A tyrosine marked one end of the binding site, on a helix that also carried a glutamate, an aspartate and a leucine and led into a loop and a strand. The target was an AsnC family transcriptional regulator from Paracoccaceae, possibly just one domain of it.

Target sequence: MTICVFIQIRCKPGTTYKVAEDIALREIHSELYSTSGEYDLLMKLYIPSGEDVGKFINEHLLTIPDIERSVTTMTFKAF

The starting design was a 71-residue minibinder: SRRAERLVREIHEYMGVPEREARALVYRLVRSGNERYLRVLRKAAEQARRHGAAELSRRVVYRVSEEAAAQ

A model of the two together, with the target as the first chain:
């Protein structure tokens, strides 16, 4: 099955839309939002259970230019 | 096809892309078999429709158009 993961993404100044476009073109996200605060984007995605989440992020997300930081929140159960 | 026409309408209505431009892009992708780009456009349309993400989704449409033209 899959697990639901949320990722907050901070982008270099002025690059948020371009980063979001790159995410969309790579078909990574289930949902993607611009956000206020420390981070610029909030992404929801599903990763096959048993996959290395950190490796997935390093290979598919952090290879996108202009991402400065990401913070991953894994979920266990929906209510 | 009905699926292609629905996508054209959604790109136009929810993202504000001129209908002629949306139609040209969608049918070019259908004719060339660019299924990856069609999936990207369908996702963008869903985002615009469900969440009001019109500006980002429009940018994705024009990015797809640019990349498809470069092939």
């Amino acid at each position: 099955m899959t697990i639901c993961v949320f990722i907050q993404i901070r982008c270099k100044p002025g690059t948020t839309y371009k980063v979001a476009e790159d995410i969309a073109l790579r078909e990574i996200h289930s949902e993607l939002y611009s956000t206020s605060g420390e981070y610029d984007l909030l992404m929801k995605l599903y990763i096959p259970s048993g996959e290395d989440v950190g490796k997935f992020i390093n290979e598919h997300l952090l290879t996108i230019p202009d991402i400065e930081r990401s913070v991953t929140t894994m979920t266990f159960k929906a209510f | 096809s009905r699926r292609a026409e629905r996508l054209v309408r959604e790109i136009h209505e929810y993202m504000g892309v001129p209908e002629r431009e949306a139609r040209a892009l969608v049918y070019r992708l259908v004719r060339s078999g660019n299924e990856r780009y069609l999936r990207v456009l369908r996702k963008a349309a869903e985002q615009a429709r469900r969440h009001g993400a019109a500006e980002l989704s429009r940018r994705v449409v024009y990015r797809v158009s640019e990349e498809a033209a470069a092939q």

All structures and effects here came from comparing computed models of the complex, and none was measured. Each mutant was built on the template, meaning the best design so far, and compared with it.

Initially, binder helix 3 ran along target L25, E27, H29, S30 and Y33, while helix 4 faced target Y17, A20, E21, D22, A24 and L25.

## Mutant 1: positions 53 and 56

With A to S at position 53 and L to F at position 56, predicted binding was about the same, so the template stayed. Binder loop residue 53 made no steady contact either way. On helix 4, F56 touched target A20 and E21, where leucine had touched Y17 and A20. Binder E55 and V60 lost their packing, which may have offset any benefit.

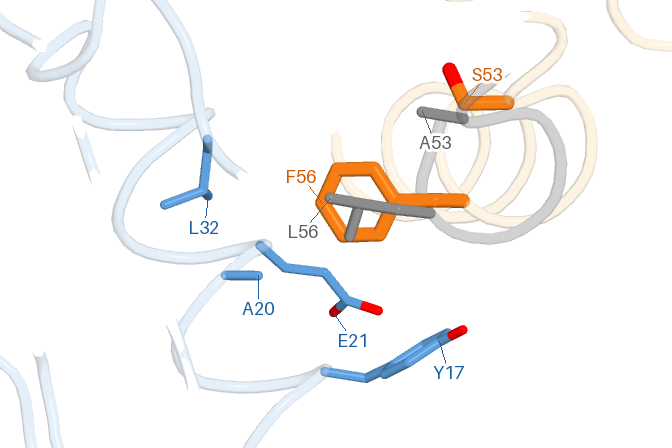
L to F at position 56 and A to S at position 53, with target Y17, A20, E21 and L32; old side chains are gray, new ones orange and target residues blue. Throughout, dashed lines are the polar contacts of just the one model drawn; some don't hold up in repeat predictions, and the text doesn't count them.

## Mutant 2: position 47

Q to E at position 47 was predicted to bind far better and became the template. On helix 3, glutamine had only grazed target S30, E31 and L32, whereas glutamate hydrogen-bonded to H29. A carboxylate is a good partner for histidine, which probably outweighed binder V60 losing contact with target E21.

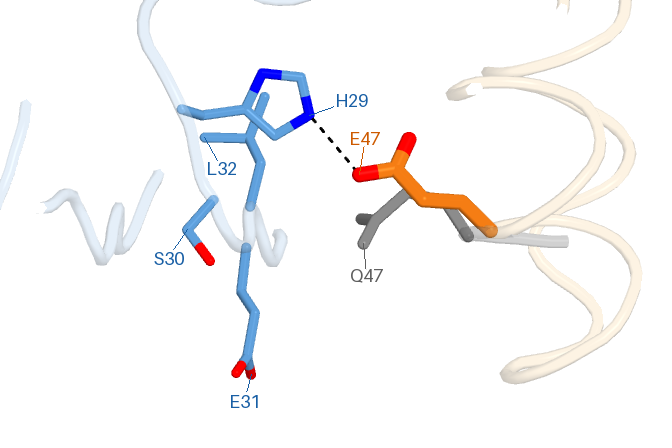
Q to E at position 47, with target H29, S30, E31 and L32.

## Mutant 3: positions 36, 43 and 63

Combining R to W at position 36, K to S at position 43 and R to K at position 63 gave a far weaker expected binder. It could not be placed reliably on the target. In the template, R36 and K43 had hydrogen-bonded to the backbone of target L25 and S30, and R63 had formed salt bridges with E21 and D22. All three were put at risk together.

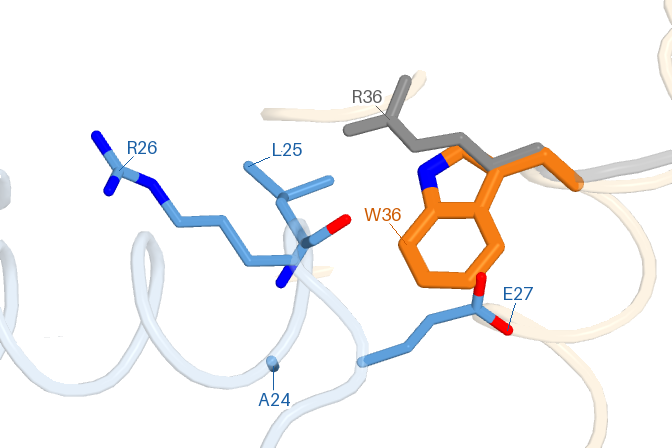
R to W at position 36, laid onto the template's pose, with target A24, L25, R26 and E27.

## Mutant 4: position 59

R to H at position 59 was predicted to bind worse. The helix 4 histidine still lay against target Y17 and E21, but a hydrogen bond replaced arginine's salt bridge to E21. Histidine is shorter and mostly neutral, so it probably suited this acid less well.

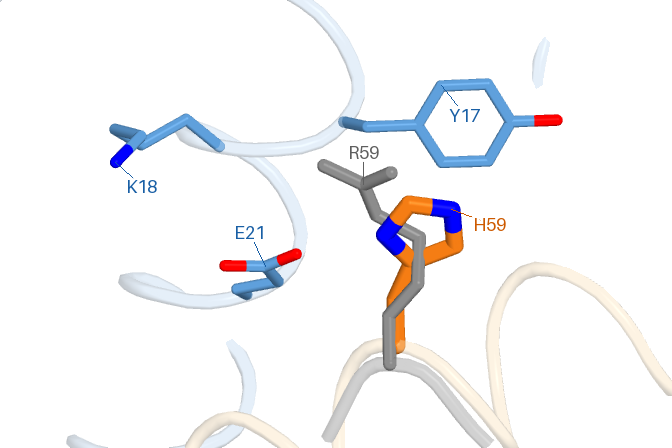
R to H at position 59, with target Y17, K18 and E21.

## Mutant 5: positions 55 and 59

The mutant with E to F at position 55 and R to Y at position 59 was expected to be a far weaker binder. No dependable binding mode emerged. Both original residues had touched target Y17, and neither aromatic replacement could supply R59's charge for E21.

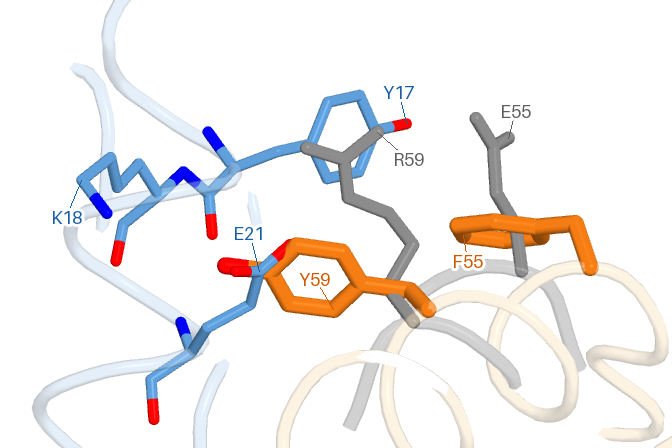
R to Y at position 59 and E to F at position 55, laid onto the template's pose, with target Y17, K18 and E21.

## Mutant 6: position 63

Predicted binding was worse with R to K at position 63. Lysine kept the packing on target L25 but lost both salt bridges, to E21 and D22. Although arginine had sat near the like-charged target K18, its longer reach and forked tip apparently served the two acids better.

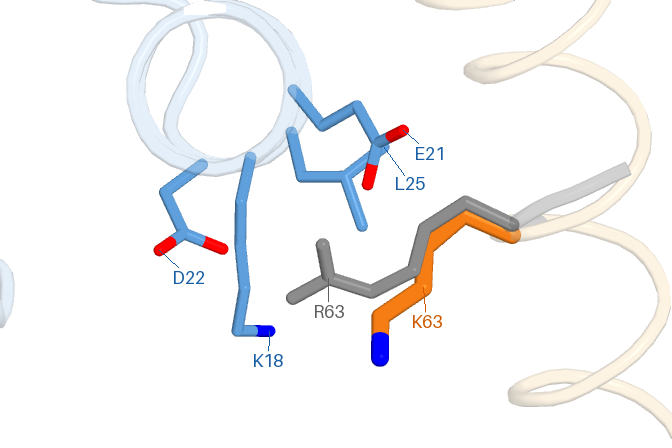
R to K at position 63, with target K18, E21, D22 and L25.

## Mutant 7: positions 43 and 47

K to T at position 43 plus E to N at position 47 was predicted to bind far worse. Threonine lost lysine's packing on target H29 and S30 and its bond to the S30 backbone, probably being too short. Asparagine still hydrogen-bonded to H29, though without a charge, so either mutation could have contributed.

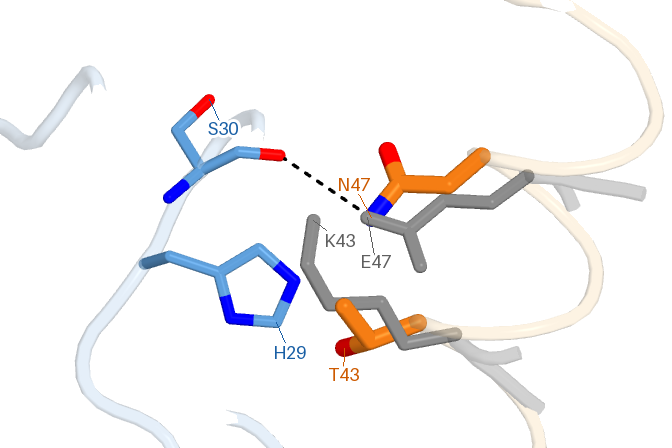
E to N at position 47 and K to T at position 43, with target H29 and S30.

## Mutant 8: position 59

R to K at position 59 made a weaker expected binder. Packing on target Y17 and E21 survived, but the salt bridge did not, and binder E55 left Y17. Together with the histidine result, this suggested that arginine's geometry mattered as well as its charge.

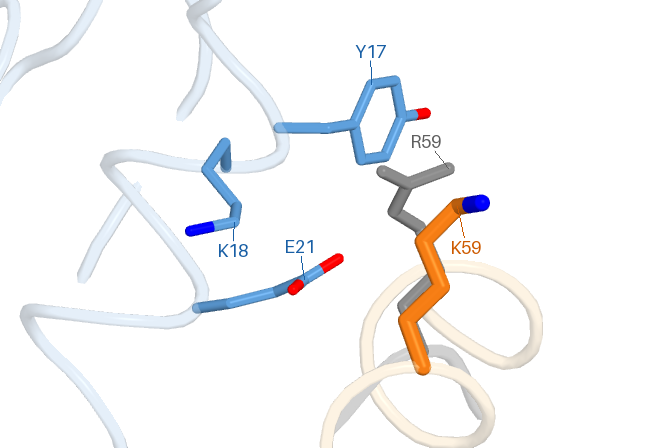
R to K at position 59, with target Y17, K18 and E21.

## Mutant 9: positions 56 and 62

L to F at position 56 with Y to R at position 62 was predicted to bind better, and both were carried forward. The ring kept leucine's contacts with target Y17 and A20 and added E21, while binder E55 lost Y17. Position 62, also on helix 4, made no steady contact. Broader packing may have helped, but F56 had brought no gain in mutant 1, so it could not take sole credit.

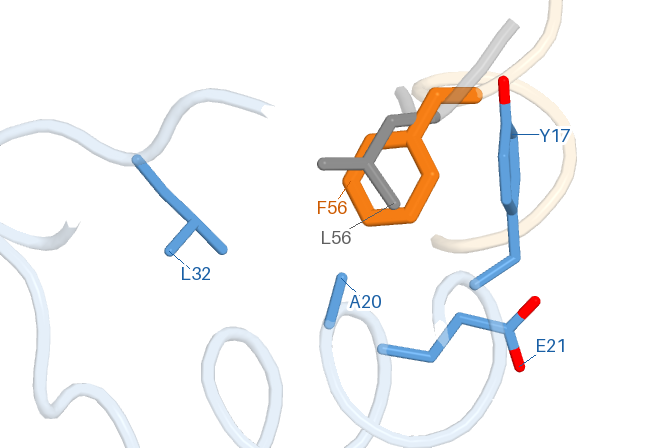
L to F at position 56, with target Y17, A20, E21 and L32.

## Mutant 10: positions 36, 39 and 56

With R to I at position 36, R to Y at position 39 and F to L at position 56, the design was expected to be a far weaker binder. Its placement was uncertain. Isoleucine could not repeat R36's bond to the target L25 backbone, nor tyrosine R39's salt bridge to E27, and position 56 shrank as well.

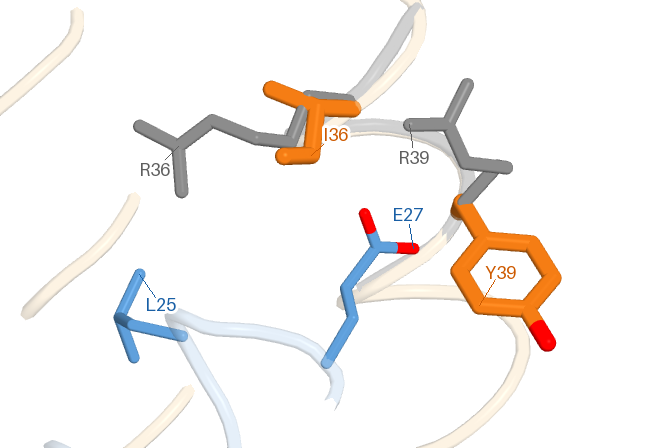
R to Y at position 39 and R to I at position 36, laid onto the template's pose, with target L25 and E27.

## Mutant 11: positions 15, 53 and 57

M to I at position 15, A to S at position 53 and S to G at position 57 gave a stronger expected binder, which became the template. These binder residues, in helix 1, a loop and helix 4, made no steady target contact before or after. Binder R36 gained packing on target E27 and binder Y37 lost L25, but the contacts did not explain the gain.

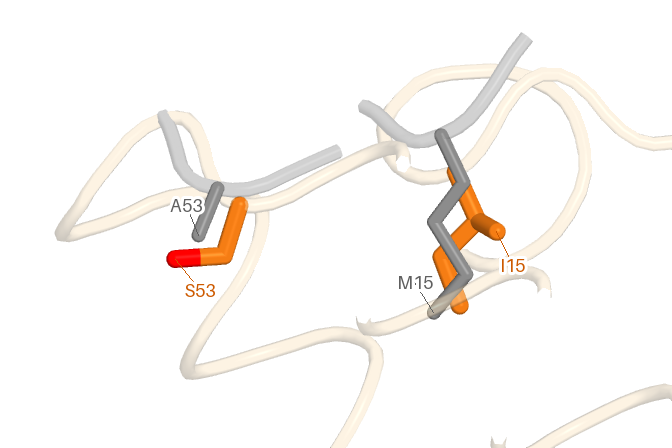
M to I at position 15 and A to S at position 53, with no target residue close enough to draw.

## Mutant 12: positions 56 and 67

F to L at position 56 and E to R at position 67 were together predicted to bind worse. Leucine touched target A20 and E21, just as phenylalanine did in this template. Further along helix 4, E67 had rested on target L25, which arginine only brushed. Binder R36 and K43 also lost packing on E27 and S30, though E55 regained Y17, so the cost may have been spread out.

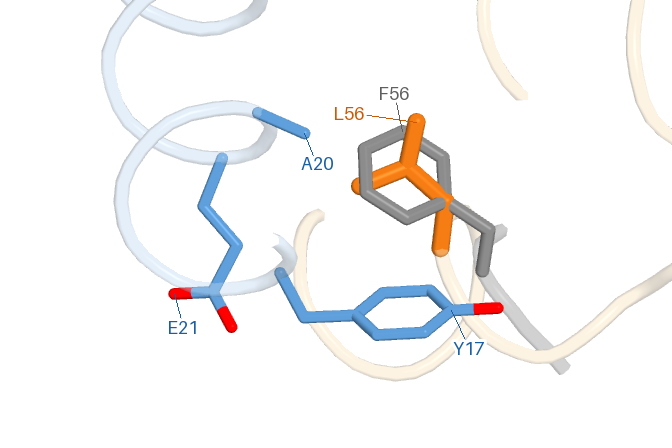
F to L at position 56, with target Y17, A20 and E21.

## Mutant 13: positions 39, 56 and 59

Predicted binding was far worse for R to K at position 39, F to L at position 56 and R to Q at position 59. The model found no convincing arrangement. The arginines that paired with target E27 and E21 were both gone, a plausible but unisolated cause.

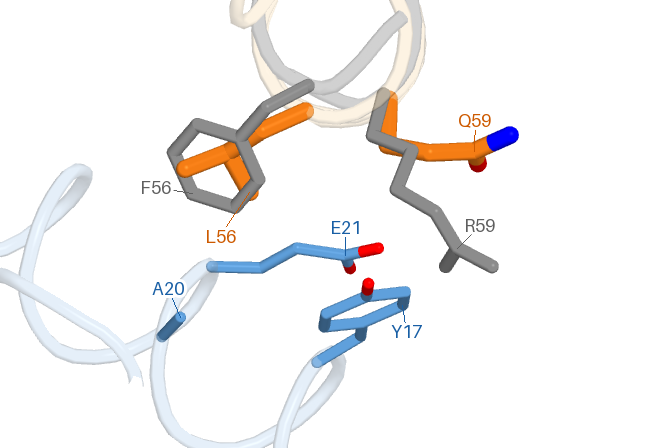
F to L at position 56 and R to Q at position 59, with target Y17, A20 and E21.

## Mutant 14: positions 56 and 63

F to W at position 56 alongside R to F at position 63 was expected to be a far weaker binder. The complex was poorly defined. Phenylalanine could not replace R63's salt bridges to target E21 and D22, and tryptophan may have been too bulky against A20.

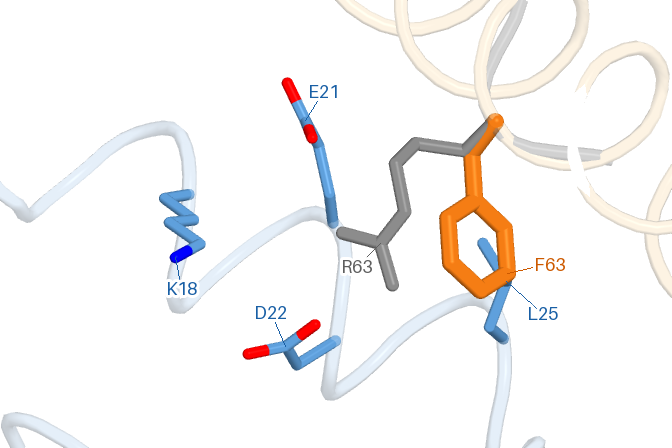
R to F at position 63, laid onto the template's pose, with target K18, E21, D22 and L25.

## Mutant 15: position 56

On its own, F to K at position 56 was predicted to bind far worse. It left no trustworthy pose. Both leucine and phenylalanine had packed on target A20, so this spot probably needed a nonpolar side chain, despite the nearby E21.

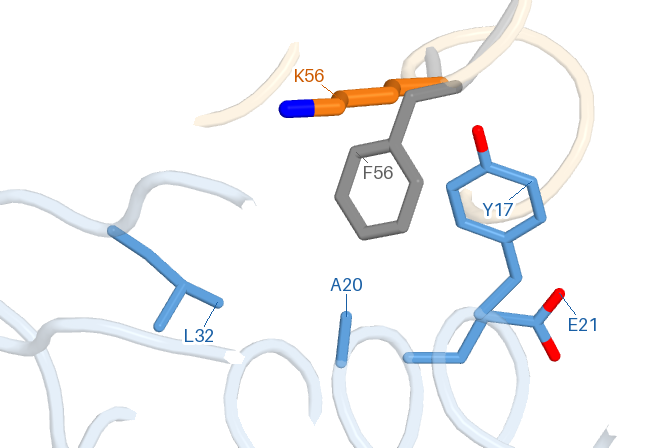
F to K at position 56, laid onto the template's pose, with target Y17, A20, E21 and L32.

## Mutant 16: positions 56, 59 and 63

F to L at position 56, R to E at position 59 and R to K at position 63 produced a far weaker expected binder. Its docking was unresolved. E59 would probably repel target E21, and K63 alone had already forfeited two salt bridges.

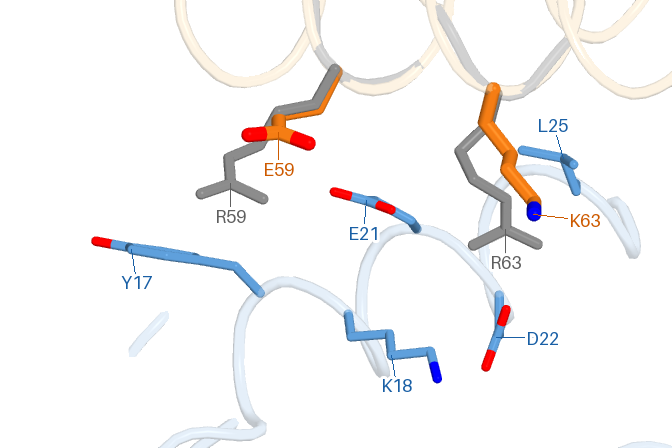
R to K at position 63 and R to E at position 59, laid onto the template's pose, with target Y17, K18, E21, D22 and L25.

## Mutant 17: positions 39, 56 and 59

The combination of R to K at position 39, F to M at position 56 and R to Q at position 59 was predicted to bind far worse. Again no reliable complex formed in the model. As in mutant 13, the arginine partners of target E27 and E21 were missing, and methionine in place of leucine did not compensate.

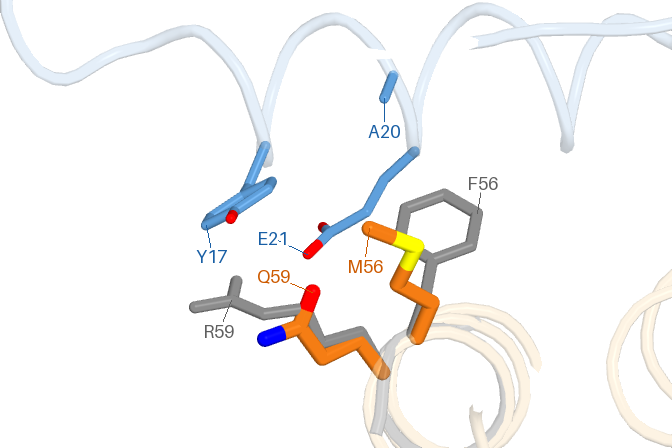
F to M at position 56 and R to Q at position 59, laid onto the template's pose, with target Y17, A20 and E21.

## What the predictions favored

The best design was mutant 11, carrying I15, S53 and G57 along with the earlier E47, F56 and R62. It was predicted to bind far better than the start, with a confidently modelled interface.

Final sequence: SRRAERLVREIHEYIGVPEREARALVYRLVRSGNERYLRVLRKAAEEARRHGSAEFGRRVVRRVSEEAAAQ

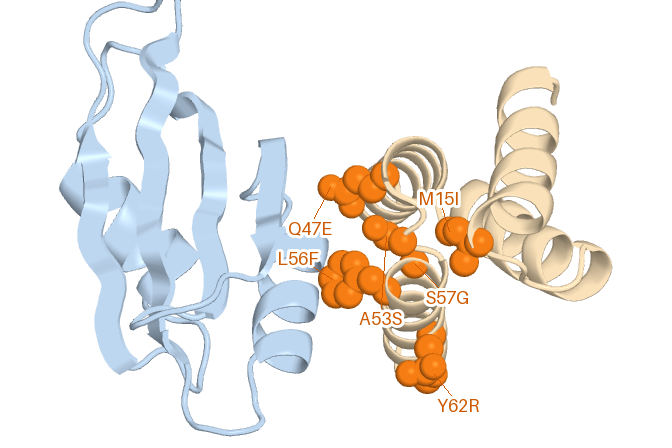
The final complex, with the target pale blue, the binder pale orange and side chains that differ from the start as orange spheres.

On binder helix 4, the predictions favored arginine at 59 for target Y17 and E21, and at 63 for E21, D22 and L25. They also favored a nonpolar residue at 56 against A20, with phenylalanine perhaps ahead of leucine. Binder E67 added packing on L25.

On helix 3, the clearest gain was glutamate at 47, paired with target H29. The best design also kept R36 and K43 bonded to the target backbone, R39 paired with E27, and V40 against L25 and E27, although none of these was tested alone.

The predictions argued against lysine at 56, 59 or 63, histidine at 59, and combinations that stripped away the long, basic side chains facing the target's acids and backbone.